N-acetylglutamate synthase, here a protein from Actinomycetes or possibly one domain of it, was our target. The site was a surface of beta strands edged by loops, mixing aromatic, aliphatic and charged side chains.

The target sequence: MGVSAMTTFDYDGRVFVSVDHDAGDGAEPLRGHYHQRGDLVWAEITGGPVRHGRLAGTCDAQGVVRFAYLEVLTDGTIVVGECESRPERLPDGRIRLREQWRRHGPRQDSGVSVIEEAAPALAAGQESRRRV

Our starting nanobody: EVQLVESGGGLVQPGGSLRLSCAASGFTFSRSRMGWFRQAPGQEREFVAWISSIGNPPYYSDSAKGRFTISRDNAKNTVYLQMNSLKPEDTGVYFCAKARGSGPSDIGPASWGQGTQVTVSS

In silico complex, binder last:
Amino acid sequence: MGVSAMTTFDYDGRVFVSVDHDAGDGAEPLRGHYHQRGDLVWAEITGGPVRHGRLAGTCDAQGVVRFAYLEVLTDGTIVVGECESRPERLPDGRIRLREQWRRHGPRQDSGVSVIEEAAPALAAGQESRRRV
Amino acid sequence: EVQLVESGGGLVQPGGSLRLSCAASGFTFSRSRMGWFRQAPGQEREFVAWISSIGNPPYYSDSAKGRFTISRDNAKNTVYLQMNSLKPEDTGVYFCAKARGSGPSDIGPASWGQGTQVTVSS
């Protein structure tokens, strides 16, 4: 099996977590619960400082996702922006996303971040709720 | 408690260089995104640079790009800002910052230090 056999990316049903995680006071890590239909990608964002979050965008043939996001933070702040994520495959087959984001609104800034697919052991907990 | 202690500021002529250091304690430095901000008199603090705890390229403001380099030493819990080709408009107090979180949700620093003065006078 060549290393290039892992070049196709499918985000549907995957959970991503931040690698730069500071739980400080015991807060859950930030998580993204991804969905995909064709080139359409969307996700629910939870945890960390996020009370409610959503993203939606499109995925190209190389797995690059370009999306807009909206978050309401636990302190009431509303965050809106755009992001481009670029995938890579980790040695164990999990996906890592390198994000380049830009916020809109009165405080416009930009940044980069990294999220990774949650560990397979937790995902493979064989949850019986897969019916839906 | 989080402590961030900046050093290395000073007076320098235009075109000169300075290297700022920030000693960090009270949190898991190796898992934290770190950055530098600056504040000129009468202005709000403005972003200069961010560096992730892992494998990400550093990220710079337009004014810093090409002249400043952020780096970190996780073994020493220290983040650095190498400033080259300094201009009078770089004058201000430089603050080391610990990110509140990561990614698009990060609304700015959770913590920062007392700052170190950088003065570039022509």

Every structure and binding outcome you will meet here was computed rather than measured. Numbering is sequential along each chain, and substitutions are always in the binder, in its loops CDR1, CDR2 and CDR3. Each mutant was made from the best design so far, the working design.

## Mutant 1

We began in CDR2, with S52R+G55R+Y59F. S52 grazed target D20, G55 had no steady partner, and Y59 lay against target S110 through V112, hydrogen-bonding to S110. The complex was predicted to be looser than the starting one. No reliable pose emerged, so losing the tyrosine hydroxyl was only one possible cause.

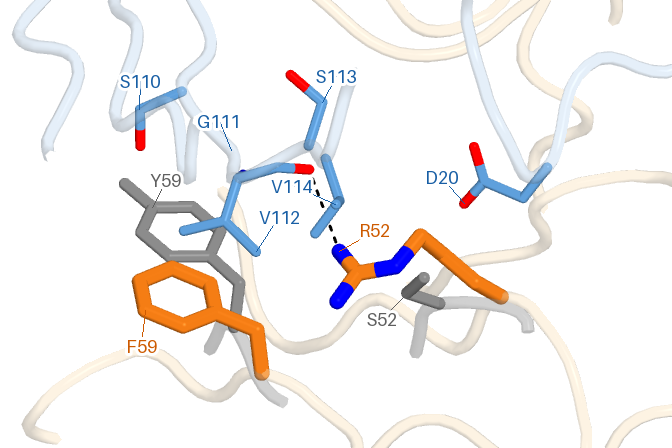
S52R+Y59F near target D20, S110 and V112, with old side chains gray, new ones orange and target residues blue. In every panel, a dashed line is a polar contact in that particular model; the text counts only contacts that most of the models share.

## Mutant 2

Next came R31L+Y59R+D106Q. R31, Y59 and D106 had hydrogen-bonded to target H21, S110 and R103, respectively. In the model, this variant performed on par with the working design, which we kept. The pose shifted: L31 met target V112 and V114, and binder R33 paired with target D109, perhaps offsetting lost contacts with target D20.

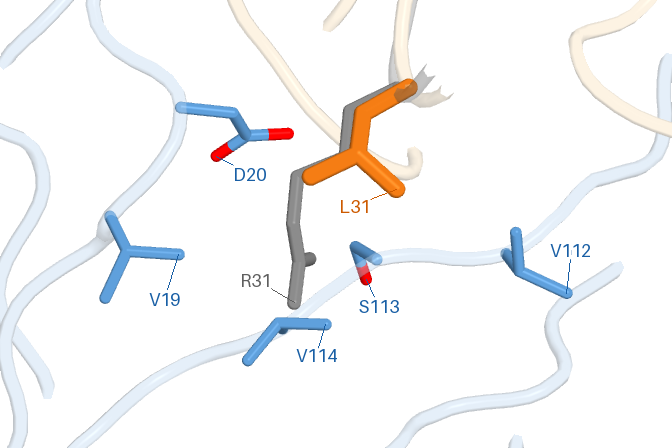
R31L near target V112 and V114, with the old binder overlaid on the new pose.

## Mutant 3

S53D+S102Y+G103I replaced serines bonded to target D20 and S18, and a CDR3 glycine brushing target W101 and S113. Modeling suggested that it loosened binding. The pose was uncertain, but an aspartate beside target D20 could have been repelled.

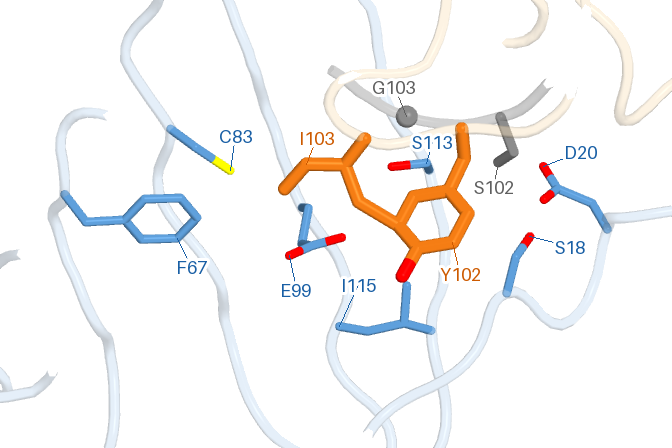
S102Y+G103I near target S18, D20 and S113.

## Mutant 4

In S32D+S102T, the CDR1 serine had skimmed target D22, while S102 had touched target S18 and D20. The pair likely made a looser binder, by prediction. Without a dependable pose, charge repulsion and crowding remained guesses.

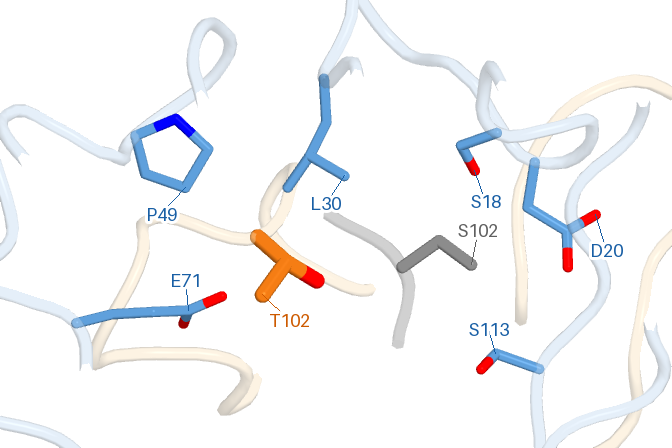
S102T near target S18 and D20, overlaid on the earlier pose.

## Mutant 5

S102H+P104L+I107Q stayed within CDR3. S102 had bonded to target S18, P104 had rested on target Y69 and W101, and I107 on target L73. With these installed, we had an expected inferior binder. Its placement was unresolved, though glutamine may have suited the greasy leucine poorly.

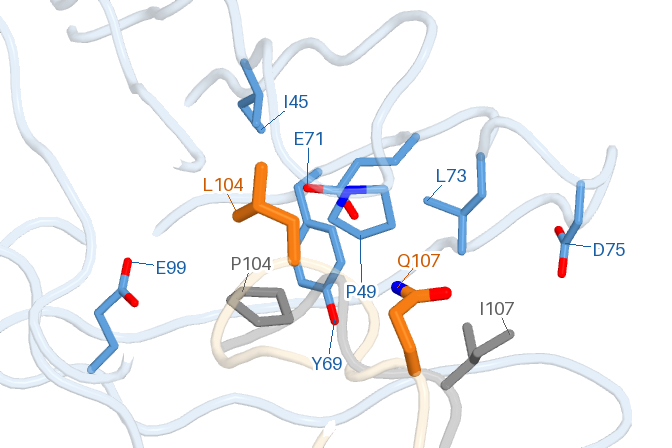
P104L+I107Q near target Y69 and L73, overlaid on the earlier pose.

## Mutant 6

Then we looked at R33K+G103N+I107T, at positions touching target D20, W101 and L73, respectively. The predicted call was no real change, and the working design stayed. K33 still met target D20, N103 leaned on target S113, and T107 on target R103, suggesting an even trade.

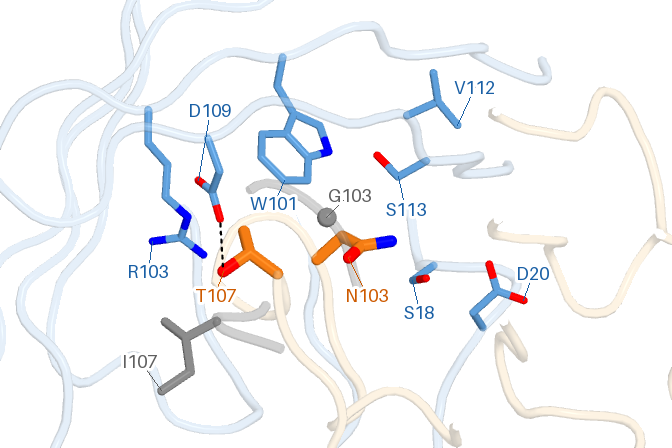
G103N+I107T near target R103 and S113, with the old binder overlaid on the new pose.

## Mutant 7

In I54W+S105I+P109R, I54 had lain against target V19, S105 had hydrogen-bonded to target E71, and P109 had no lasting contact. The computed complex was looser, with no trustworthy pose. Isoleucine has no hydroxyl to offer that glutamate, which may have contributed.

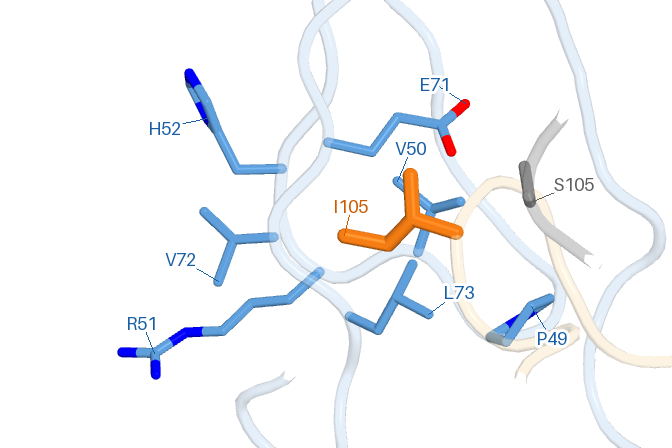
S105I near target E71 and L73, overlaid on the earlier pose.

## Mutant 8

R31S+S102I+G103H changed a residue whose backbone bonded to target H21, and the CDR3 pair beside target S18 and S113. This variant performed worse in the prediction. Its geometry was unclear, but added bulk might have crowded the loop.

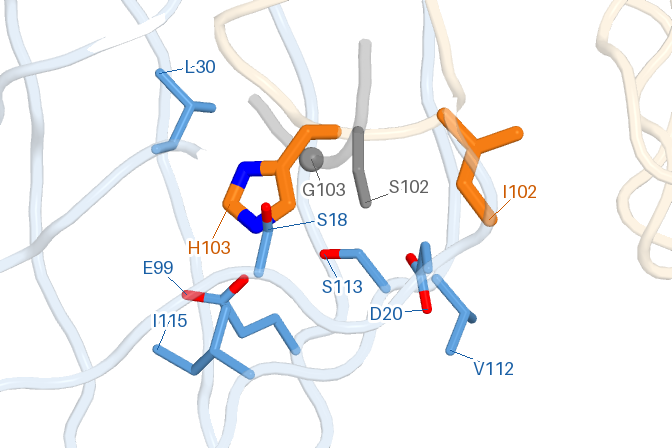
S102I+G103H near target S18, D20 and S113.

## Mutant 9

S102G+P104R replaced the serine bonded to target S18 and the proline against target Y69 and W101. The modeled complex suggested tighter binding, and this became the working design.

R104 lay among target F67, Y69, C83 and W101 and formed salt bridges with target E71 and E99, while G102 only brushed its neighbors. Arginine plausibly suited this pocket because its long chain can lie along aromatic rings while its charge reaches the acids. Glycine may have helped the loop adjust, but neither substitution was tested alone.

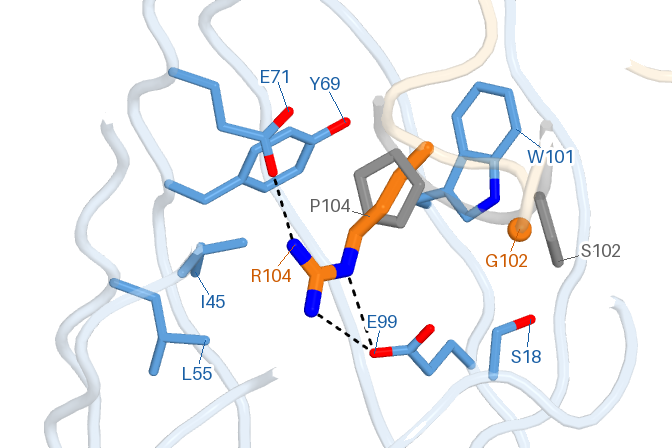
S102G+P104R near target S18, Y69, E71, E99 and W101.

## Mutant 10

On that background came T28N+R31K+S105K. The backbones of T28 and R31 had bonded to target D22 and H21, and S105 to target E71. The predicted result was a looser binder. No pose was secure, though lysine might have competed with neighboring binder R104 for the glutamate.

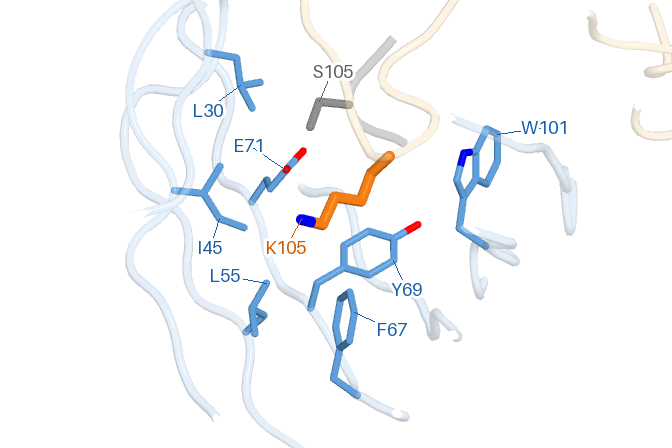
S105K near target Y69, E71 and W101.

## Mutant 11

I54R+I107W exchanged two isoleucines, one against target R96 and V114, the other against target L73. With both installed, the binder was expected to prove far inferior. It could not be placed reliably; repulsion from target R96 and an oversized tryptophan were both possible causes.

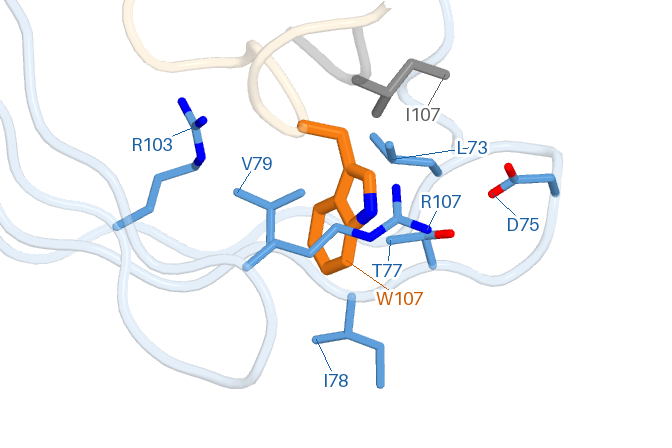
I107W near target L73, D75 and R103.

## Mutant 12

We turned to S53L+P57I, where S53 had hydrogen-bonded to target D20 and P57 had grazed target V112. The predicted call was reduced binding. The structure was uncertain, but losing the serine hydroxyl was a plausible cost.

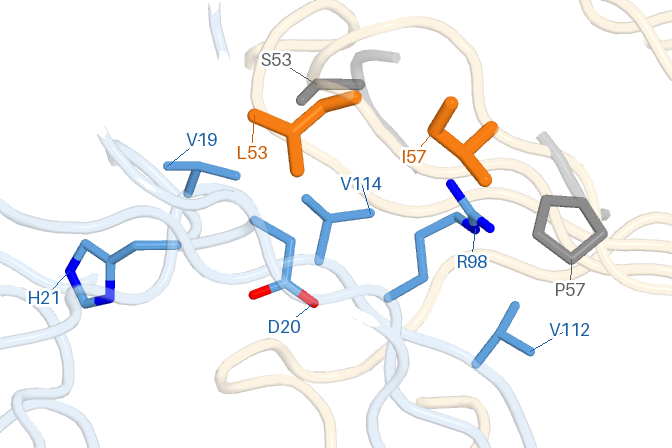
S53L+P57I near target D20 and V112.

## Mutant 13

In S32H+G103Y, S32 had lightly touched target D20 and D22, and the G103 backbone had bonded to target R103. The complex was predicted to be looser. No clear pose explained why, though a ring may have been too large at binder position 103, where asparagine had been tolerated.

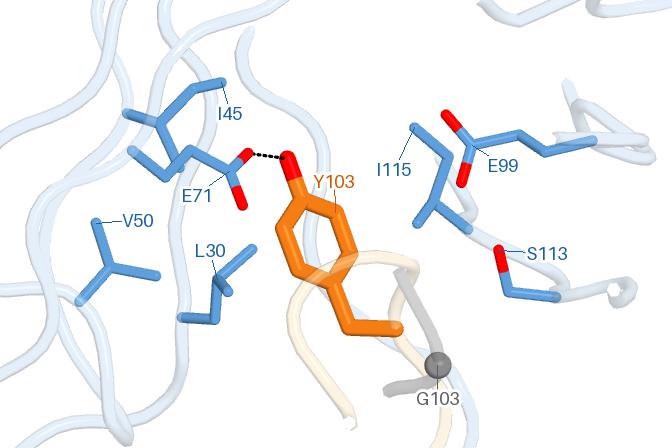
G103Y near target E71, E99 and S113.

## Mutant 14

S53R+R104H altered the serine at target D20 and the arginine bridging target E71 and E99. In the model, this variant performed far worse, and its pose was unresolved. Histidine, shorter and mostly neutral, probably could not keep both salt bridges, although S53R may have shared the blame.

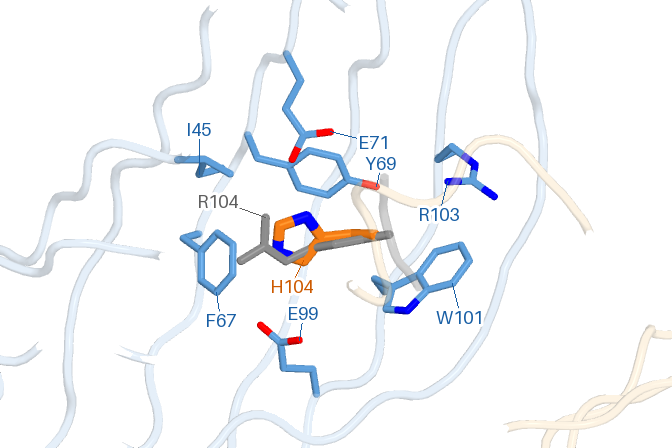
R104H near target Y69, E71 and E99.

## Mutant 15

With S53T+G102R+D106F, the first two positions had adjoined target D20, and the D106 backbone had bonded to target R103. Modeling suggested loosened binding without settling on a pose. Crowding at binder position 53 or 102 would fit the earlier mutants.

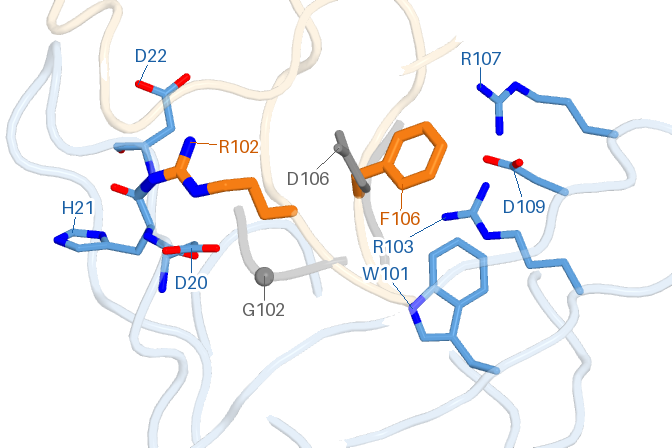
G102R+D106F near target D20, R103 and D109.

## Mutant 16

In S52D+N56G+D106Y, S52 had skimmed target D20 and V114, N56 had no steady partner in the working design, and D106 had held target R103 through its backbone. The set was predicted to make a far tighter binder, and we carried it forward.

The pose shifted. D52 hydrogen-bonded to the backbone of target V112. Y106 kept the backbone bond, settled against target W101, R103 and D109, and hydrogen-bonded to D109. Binder R33 left target D20 for a salt bridge with target D109, while binder R31 and S53 lost their own backbone bonds.

Replacing an acid near target D109 with a ring that donates a hydrogen bond plausibly helped, and G56 may have eased the shift. Still, no substitution could take sole credit.

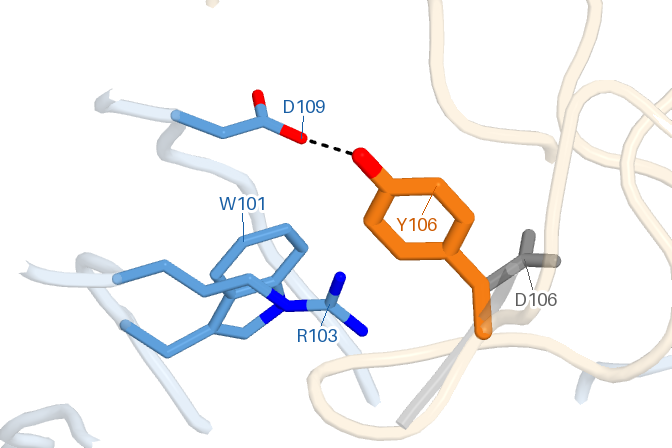
D106Y near target W101, R103 and D109.

## What the target wanted

The best design overall carried S52D+N56G+S102G+P104R+D106Y. It had a confidently modeled interface and was predicted to bind far better than the start.

Its sequence: EVQLVESGGGLVQPGGSLRLSCAASGFTFSRSRMGWFRQAPGQEREFVAWIDSIGGPPYYSDSAKGRFTISRDNAKNTVYLQMNSLKPEDTGVYFCAKARGGGRSYIGPASWGQGTQVTVSS

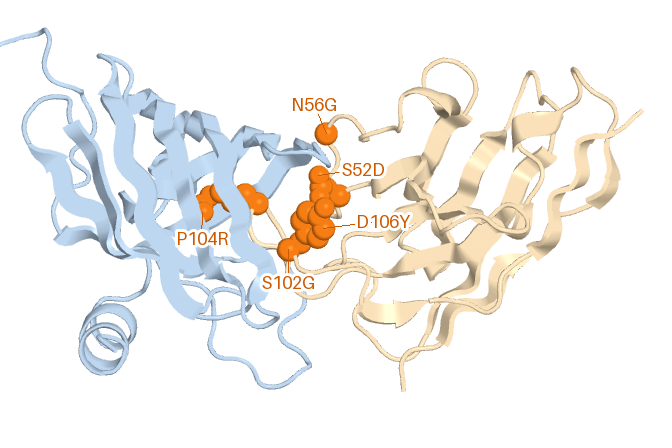
The whole final complex, with the target pale blue, the binder pale orange and substituted side chains as orange spheres.

The predictions favored an interface centered on CDR3: arginine at 104 in the aromatic pocket with target E71 and E99, serine at 105 bonding to that same E71, tyrosine at 106 reaching target D109, and isoleucine at 107 against target L73. Around it, they favored binder R33 and K98 pairing with target D109 and D22, aspartate at 52 and serine at 53 bonding to the target backbone, and isoleucine at 54 along target V112 through V114.

They disfavored mutants that replaced binder S53, put anything larger than serine at 102 or 105, or placed a ring or isoleucine at 103. Those substitutions always came with others, so take each as a caution rather than a rule.